Researcher: The surface our binder covers is a helical face and a neighbouring stretch of loop near the C-terminus of a tail fiber assembly protein from Enterobacterales. The binder is an 81-residue minibinder.

The target sequence is MMRFSVSTQGFYPDTIDYGSTLPADVVPITDEQYSTFLKALNMTQNTFVRVYSDAGVLTISEYRPTPYHTWDDQNNKWVINDEGLKSQKVDQVQFAAQMKAELMTGATKQIDPLQDAVDLDMATDEEKMQLTAWRKYRVLLNRVDASAAPDITWPSIPV

The starting binder is SEESVEEIISEFKFILKDPDKNEKFIQVFQLLKRVKKHSNSKEAFKEMYKIAKEKGEEYNAKLVKFFFKRKNPGKTEKDLE

The two are predicted to dock like this:
């Protein structure tokens, strides 16, 4: 007969002597429960669930909403703690920095040929207006502080 | 194998349903980075721009145009319509 431990999220067949390593909270489960729980707990990639006891009934949780969430054993739900919030903030700042760098590169690639046209006295009136708009955009973009993520107001793209 | 334009469009539509403006922006940006490397990027940009405009996604429509113009220098907004 298969046994399951909520504390370890593990399966313990009764045909094996675990000695002192057997979790104290093991309970017998049916073959159907074993198949169902094994499938749910072995789902790949960011698909994490817990099997928990809800009024004595072993229950499969909702999926973990983000990698930053941890399981709250008291309330049987996914929560985000201080460590998770710090990790999320770090990632948000990193994404903002990457977005700023990509937008800065794109702005420069718009500006360079327009500036060349102006410098050679070959720019149309439209090209002069576009140069001014793109230079203003790049000035505002350069002032964006990635460390303020997610509370960033991105400047409007002049396209 | 490379994802199809239809798969890209399906993903874009799903992203645009997200009520979190910041998360939506991040996901659109990451998708556009993939699309610019796509063999059918021009078709994908056109469809994404159309959808963003139809849904009133002004900032995200501008972001699509930004990536399109970077990939296709000398093209205009009319080439997306």
């Amino acid at each position: 007969m298969m046994r399951f431990s909520v504390s370890t999220q593990g399966f313990y067949p009764d045909t094996i002597d675990y000695g002192s390593t057997l979790p104290a909270d093991v309970v017998p489960i049916t073959d159907e429960q074993y198949s169902t729980f094994l499938k749910a707990l072995n789902m790949t990639q960011n698909t994490f669930v817990r099997v928990y006891s809800d009024a004595g009934v072993l229950t499969i949780s909702e999926y973990r909403p983000t990698p930053y969430h941890t399981w709250d054993d008291q309330n049987n739900k996914w929560v985000i703690n201080d460590e998770g919030l710090k990790s999320q903030k770090v990632d948000q700042v990193q994404f903002a920095a990457q977005m700023k760098a990509e937008l800065m590169t794109g702005a420069t690639k718009q500006i360079d040929p327009l500036q060349d046209a102006v410098d050679l006295d070959m720019a149309t009136d439209e090209e002069k207006m576009q140069l001014t708009a793109w230079r203003k955009y790049r000035v505002l973009l350069n002032r964006v502080d990635a460390s303020a993520a997610p509370d960033i107001t991105w400047p409007s793209i002049p396209v | 194998s490379e994802e199809s334009v239809e798969e890209i469009i399906s993903e874009f539509k799903f992203i645009l349903k997200d009520p979190d403006k910041n998360e939506k922006f991040i996901q659109v940006f990451q998708l556009l980075k993939r699309v610019k490397k796509h063999s059918n990027s021009k078709e994908a940009f056109k469809e994404m721009y159309k959808i963003a405009k139809e849904k009133g996604e002004e900032y995200n429509a501008k972001l699509v145009k930004f990536f399109f113009k970077r990939k296709n220098p000398g093209k205009t907004e009319k080439d997306l319509e």

Modeller: Every structure and binding outcome here is computed, and none comes from an assay. The binder lays helices 2 and 4 across that surface, which mixes nonpolar target residues such as M99, L103 and I157 with charged ones such as E102. Each design is compared with the parent, meaning the best design up to that point.

Researcher: Predict the outcome of F29Y on complex formation with the target.

Modeller: Complex formation is predicted to be strongly disfavoured. Binder F29, on helix 2, rests against target M99, E102 and L103. With tyrosine, the binder cannot be placed reliably. The added hydroxyl may crowd the site or be buried without a hydrogen-bond partner.

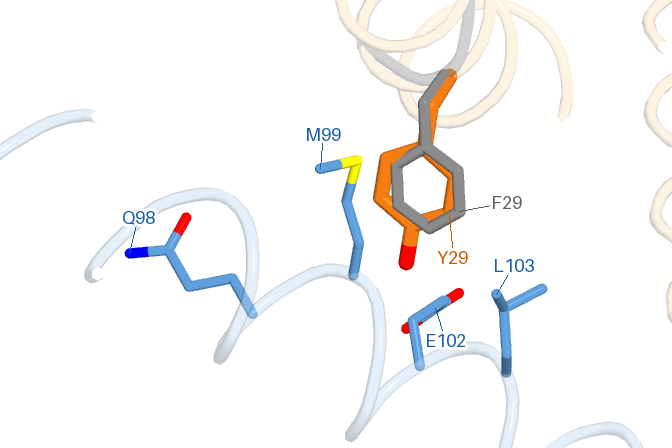
F29Y laid onto the parent's pose, with the old side chain gray, the new one orange and target Q98, M99, E102 and L103 blue. In every panel, a dashed line is a polar contact in that particular model; the text goes by what most predictions agree on, which may be fewer bonds.

Researcher: Quick sanity check on N22A: gain, loss, or wash?

Modeller: A large predicted loss. Binder N22, on helix 2, only grazes target P150, yet the alanine design has no dependable bound arrangement. So light a contact doesn't explain a loss this size, though alanine does give up an amide capable of hydrogen bonding.

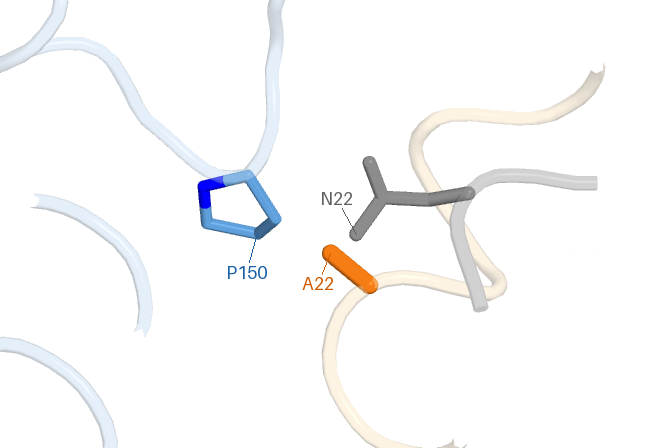
N22A beside target P150.

Researcher: Tell me whether F29R affects how the binder binds the target.

Modeller: It seems to: predicted binding weakens sharply, and no convincing complex emerges. Arginine might look like a partner for target E102, but the ring it replaces also touches M99 and L103. A flexible, charged side chain probably suits those nonpolar neighbours poorly.

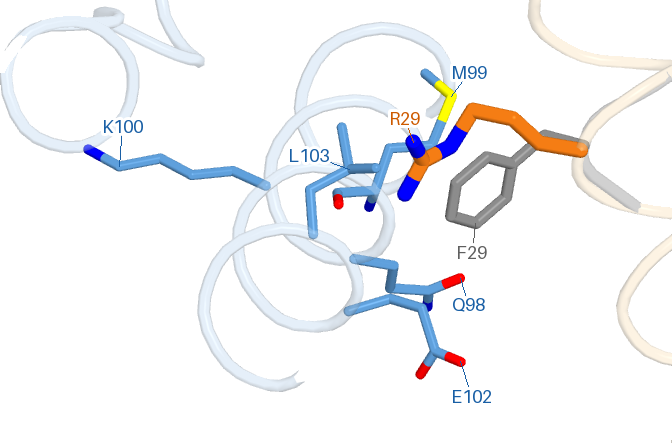
F29R laid onto the parent's pose, near target M99, E102 and L103.

Researcher: Should I expect F66P to leave binding to the target intact, or change it?

Modeller: Expect it to change, much for the worse. Binder F66, on helix 4, contacts target L103, G106, W134 and I157, bridging the helical face and the loop. With proline, the binder's placement is uncertain. Proline removes the aromatic ring and tends to disrupt helices, and either could contribute.

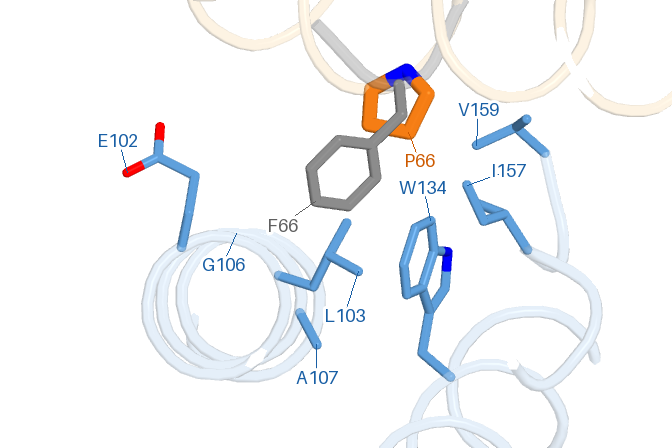
F66P laid onto the parent's pose, near target L103, G106, W134 and I157.

Researcher: What does K65A do to complex formation?

Modeller: Complex formation is predicted to be favoured, and this design becomes the parent. Binder K65, on helix 4, only brushes target V159, and alanine makes no consistent contact. Binder K62 also loses its hydrogen bond to target S156, so the contacts don't explain the gain. Alanine's preference for helices may help.

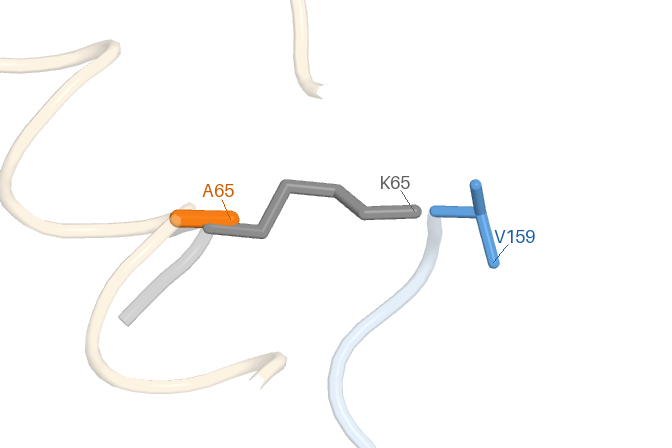
K65A beside target V159.

Researcher: Is F66L a gain, a loss, or a wash?

Modeller: A heavy loss in predicted binding, with no reliable docking. Leucine is nonpolar and comfortable in a helix, so those properties alone seem insufficient. It probably cannot span target L103, G106, W134 and I157 as the ring does.

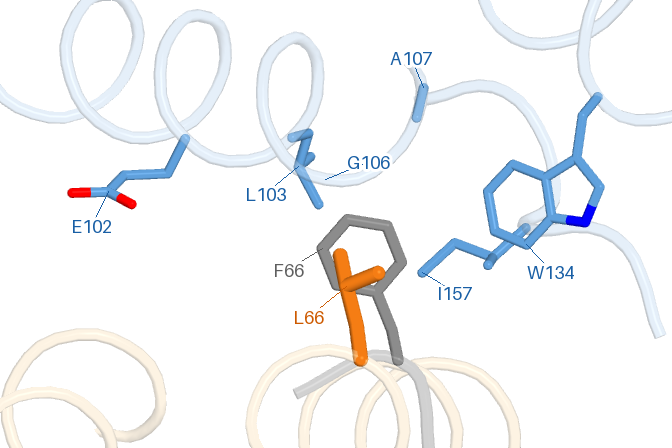
F66L among target L103, G106, W134 and I157.

Researcher: Tell me whether F29Y affects binding now that the parent carries K65A.

Modeller: It seems to: modelled binding again weakens greatly. The parent's F29 still meets target M99, E102 and L103, and tyrosine again leaves the complex unresolved. K65A apparently does nothing to accommodate the hydroxyl.

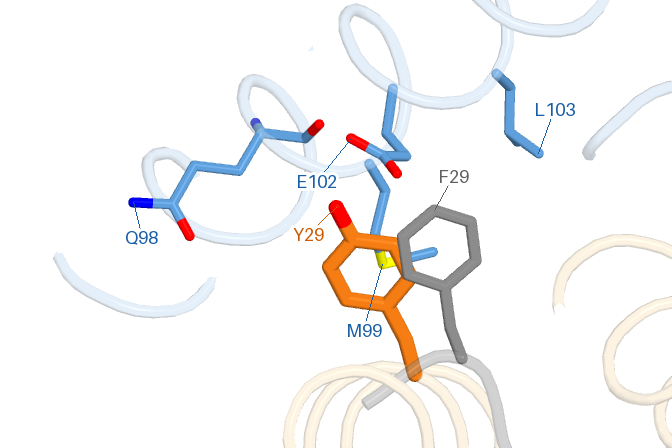
F29Y with target Q98, M99, E102 and L103.

Researcher: Should I expect K62L to leave binding intact, or change it?

Modeller: Expect a large change for the worse. Binder K62, on helix 4, lies against target I157. Leucine looks compatible with that neighbour, yet the design has no trustworthy bound position, which this contact doesn't explain. Perhaps lysine's unbranched chain fits while its charged tip stays in water.

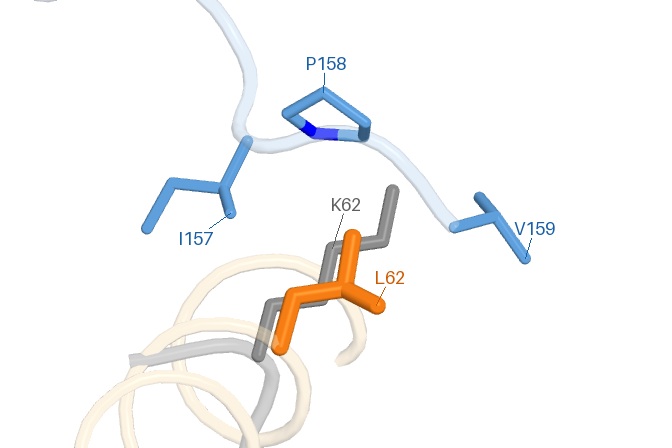
K62L beside target I157, P158 and V159.

Researcher: Predict how F66N affects complex formation.

Modeller: It is predicted to be strongly disfavoured, with no clear binding geometry. Asparagine is short and polar, so it probably covers little of target L103, W134 and I157, while its amide is costly to remove from water.

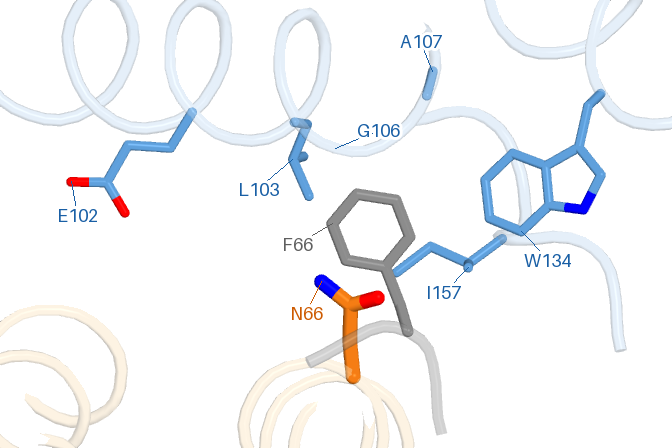
F66N among target L103, G106, W134 and I157.

Researcher: Quick check on F66I: gain, loss, or wash?

Modeller: A large computed loss, and the binder's position is again uncertain. Isoleucine is nonpolar but branches close to the backbone. It likely lacks the reach and flat face that let phenylalanine lie over target G106 and touch W134.

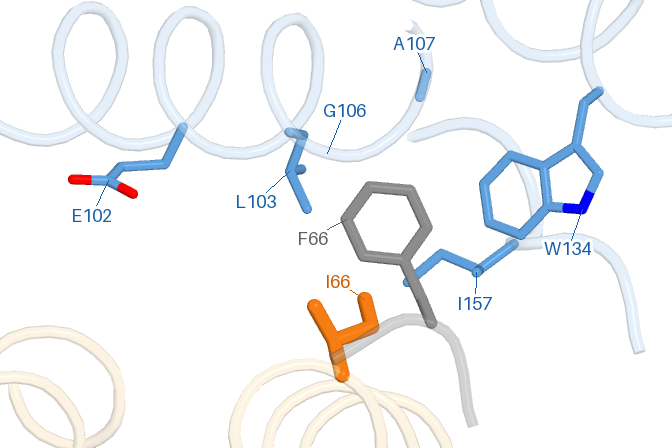
F66I with target L103, G106, W134 and I157.

Researcher: Does F29L affect how the binder binds?

Modeller: It seems to: predicted binding is far weaker, without a well-defined complex. Leucine adds no polarity beside target M99 and L103, which suggests that the ring's size and shape matter here too.

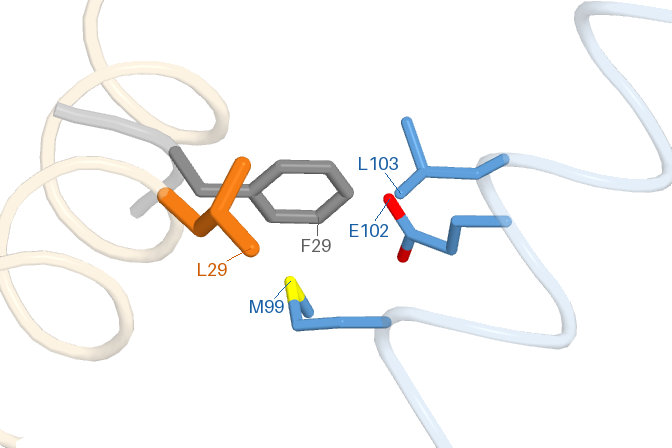
F29L beside target M99, E102 and L103.

Researcher: Should F25Q leave binding intact, or change it?

Modeller: It is predicted to change it for the better, so F25Q joins K65A in the parent. Binder F25, on helix 2, touches target M99 and W154, while glutamine keeps only M99. Elsewhere, binder F29 gains contact with target Q98, and binder Y59 with target M99. Removing the bulky ring may let these neighbours settle more closely.

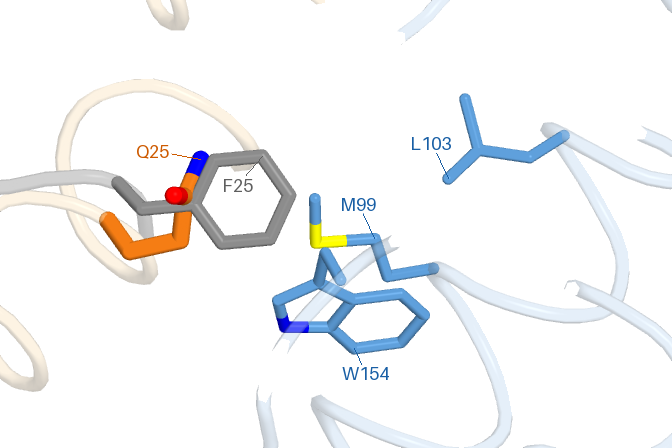
F25Q with target M99, L103 and W154.

Researcher: Predict the outcome of L63I on complex formation.

Modeller: It is predicted to be heavily disfavoured. Binder L63, on helix 4, sits against target I157, and the isoleucine design finds no dependable fit. The two side chains are isomers, so moving the branch towards the backbone presumably disturbs the packing or the helix.

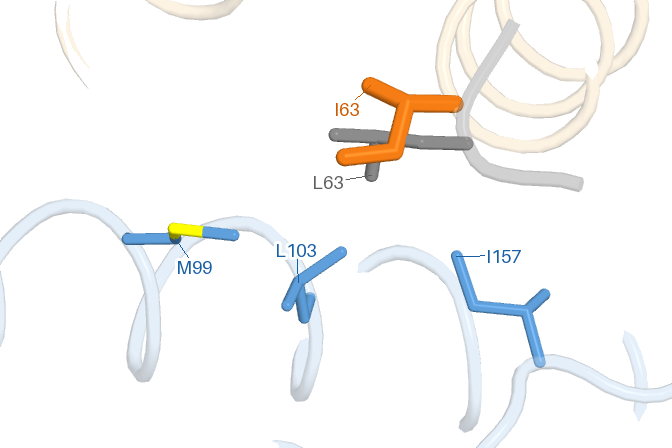
L63I near target M99, L103 and I157.

Researcher: And F29S: gain, loss, or wash?

Modeller: A steep predicted loss. In this parent, binder F29 lies across target Q98, M99 and E102. Small, polar serine probably leaves that stretch of helix uncovered, and no credible bound structure results.

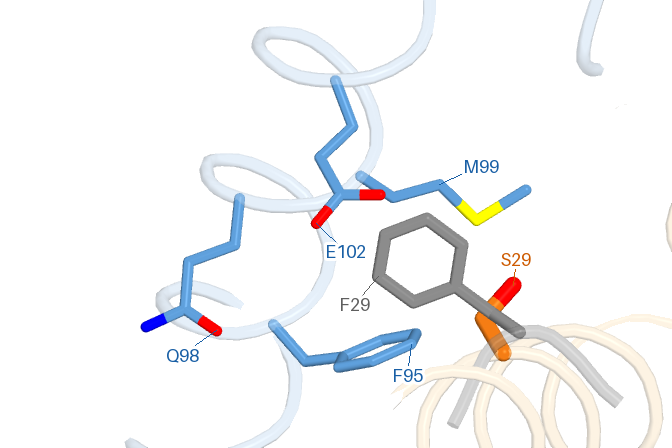
F29S beside target F95, Q98, M99 and E102.

Researcher: Tell me whether F66M affects binding.

Modeller: It seems to: computed binding weakens greatly. The parent's F66 now contacts target L103, G106 and W134, and methionine leaves the docking unsettled. Though long and nonpolar, its flexible chain is probably a poor substitute for a rigid, broad ring.

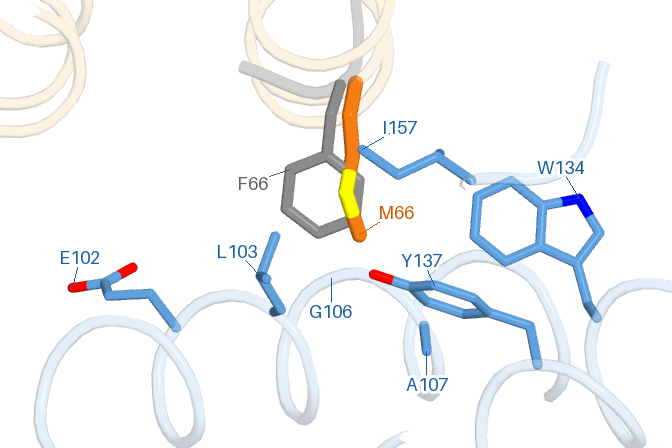
F66M among target L103, G106, W134, Y137 and I157.

Researcher: Should I expect F66Y to preserve binding, or change it?

Modeller: Expect it to change, far for the worse. Tyrosine keeps the ring, yet the binder has no reliable placement. The site around target L103, G106 and W134 may offer neither room nor a partner for the hydroxyl.

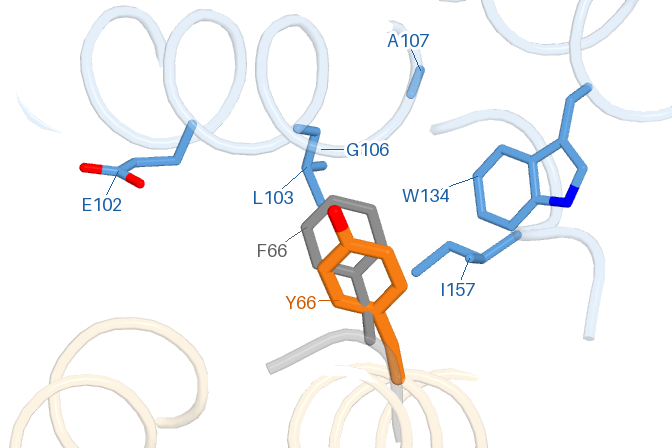
F66Y with target L103, G106, W134 and I157.

Researcher: What is the prediction for Q30F on complex formation?

Modeller: Complex formation is predicted to be favoured, and the edit is kept. Binder Q30, on helix 2, touches target F95, while phenylalanine reaches both F95 and Q98. Binder I26 gains contact with target M99, and binder A65 with target V159. In exchange, binder Q25 leaves target M99, and target E102 loses its salt bridge to binder K36 and its contact with binder F67. The added nonpolar packing plausibly outweighs those losses.

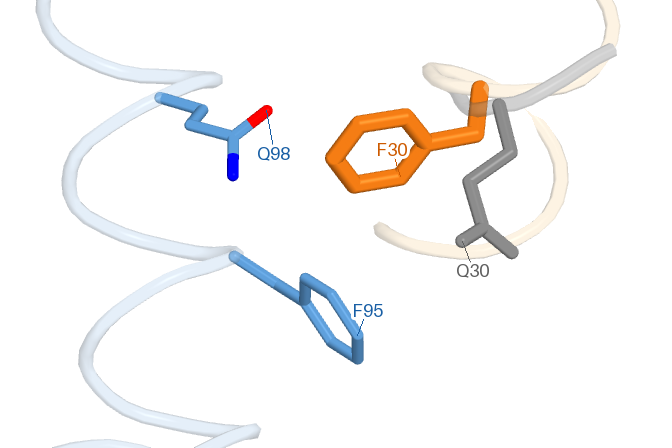
Q30F beside target F95 and Q98.

Researcher: Which design is best overall?

Modeller: K65A+F25Q+Q30F, which is predicted to bind far better than the start and has a confidently modelled interface.

Its sequence is SEESVEEIISEFKFILKDPDKNEKQIQVFFLLKRVKKHSNSKEAFKEMYKIAKEKGEEYNAKLVAFFFKRKNPGKTEKDLE

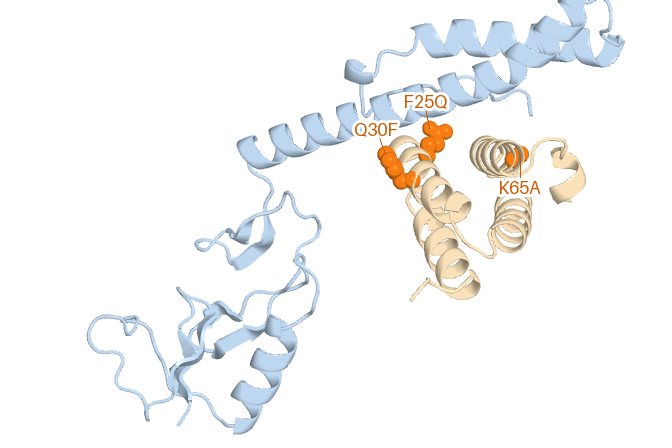
The whole final complex, with the target pale blue, the binder pale orange and the side chains of K65A+F25Q+Q30F as orange spheres.

Researcher: What does this target want from a binder?

Modeller: The predictions favour phenylalanine at binder positions 29 and 66, the first over target Q98, M99 and E102, the second against target L103, G106, W134 and I157. Every replacement tried at either position fares far worse. Another phenylalanine at binder position 30 covers target F95 and Q98.

Along the target's loop, they favour keeping binder K62 and L63 against I157, and binder N22, which hydrogen-bonds to the backbone of target P150 in the final model. Binder Y59 touches target M99, W154 and I157, and binder R70 forms a salt bridge with target E102, though no edit tests either. Glutamine is preferred to phenylalanine at binder position 25, and alanine to lysine at 65.

The predictions argue against adding nonpolar character indiscriminately, since positions 25 and 62 do better with the more polar option. They also argue against assuming that similar side chains are interchangeable: an extra hydroxyl at 29 or 66, or a shifted branch at 63, carries a large cost in predicted binding.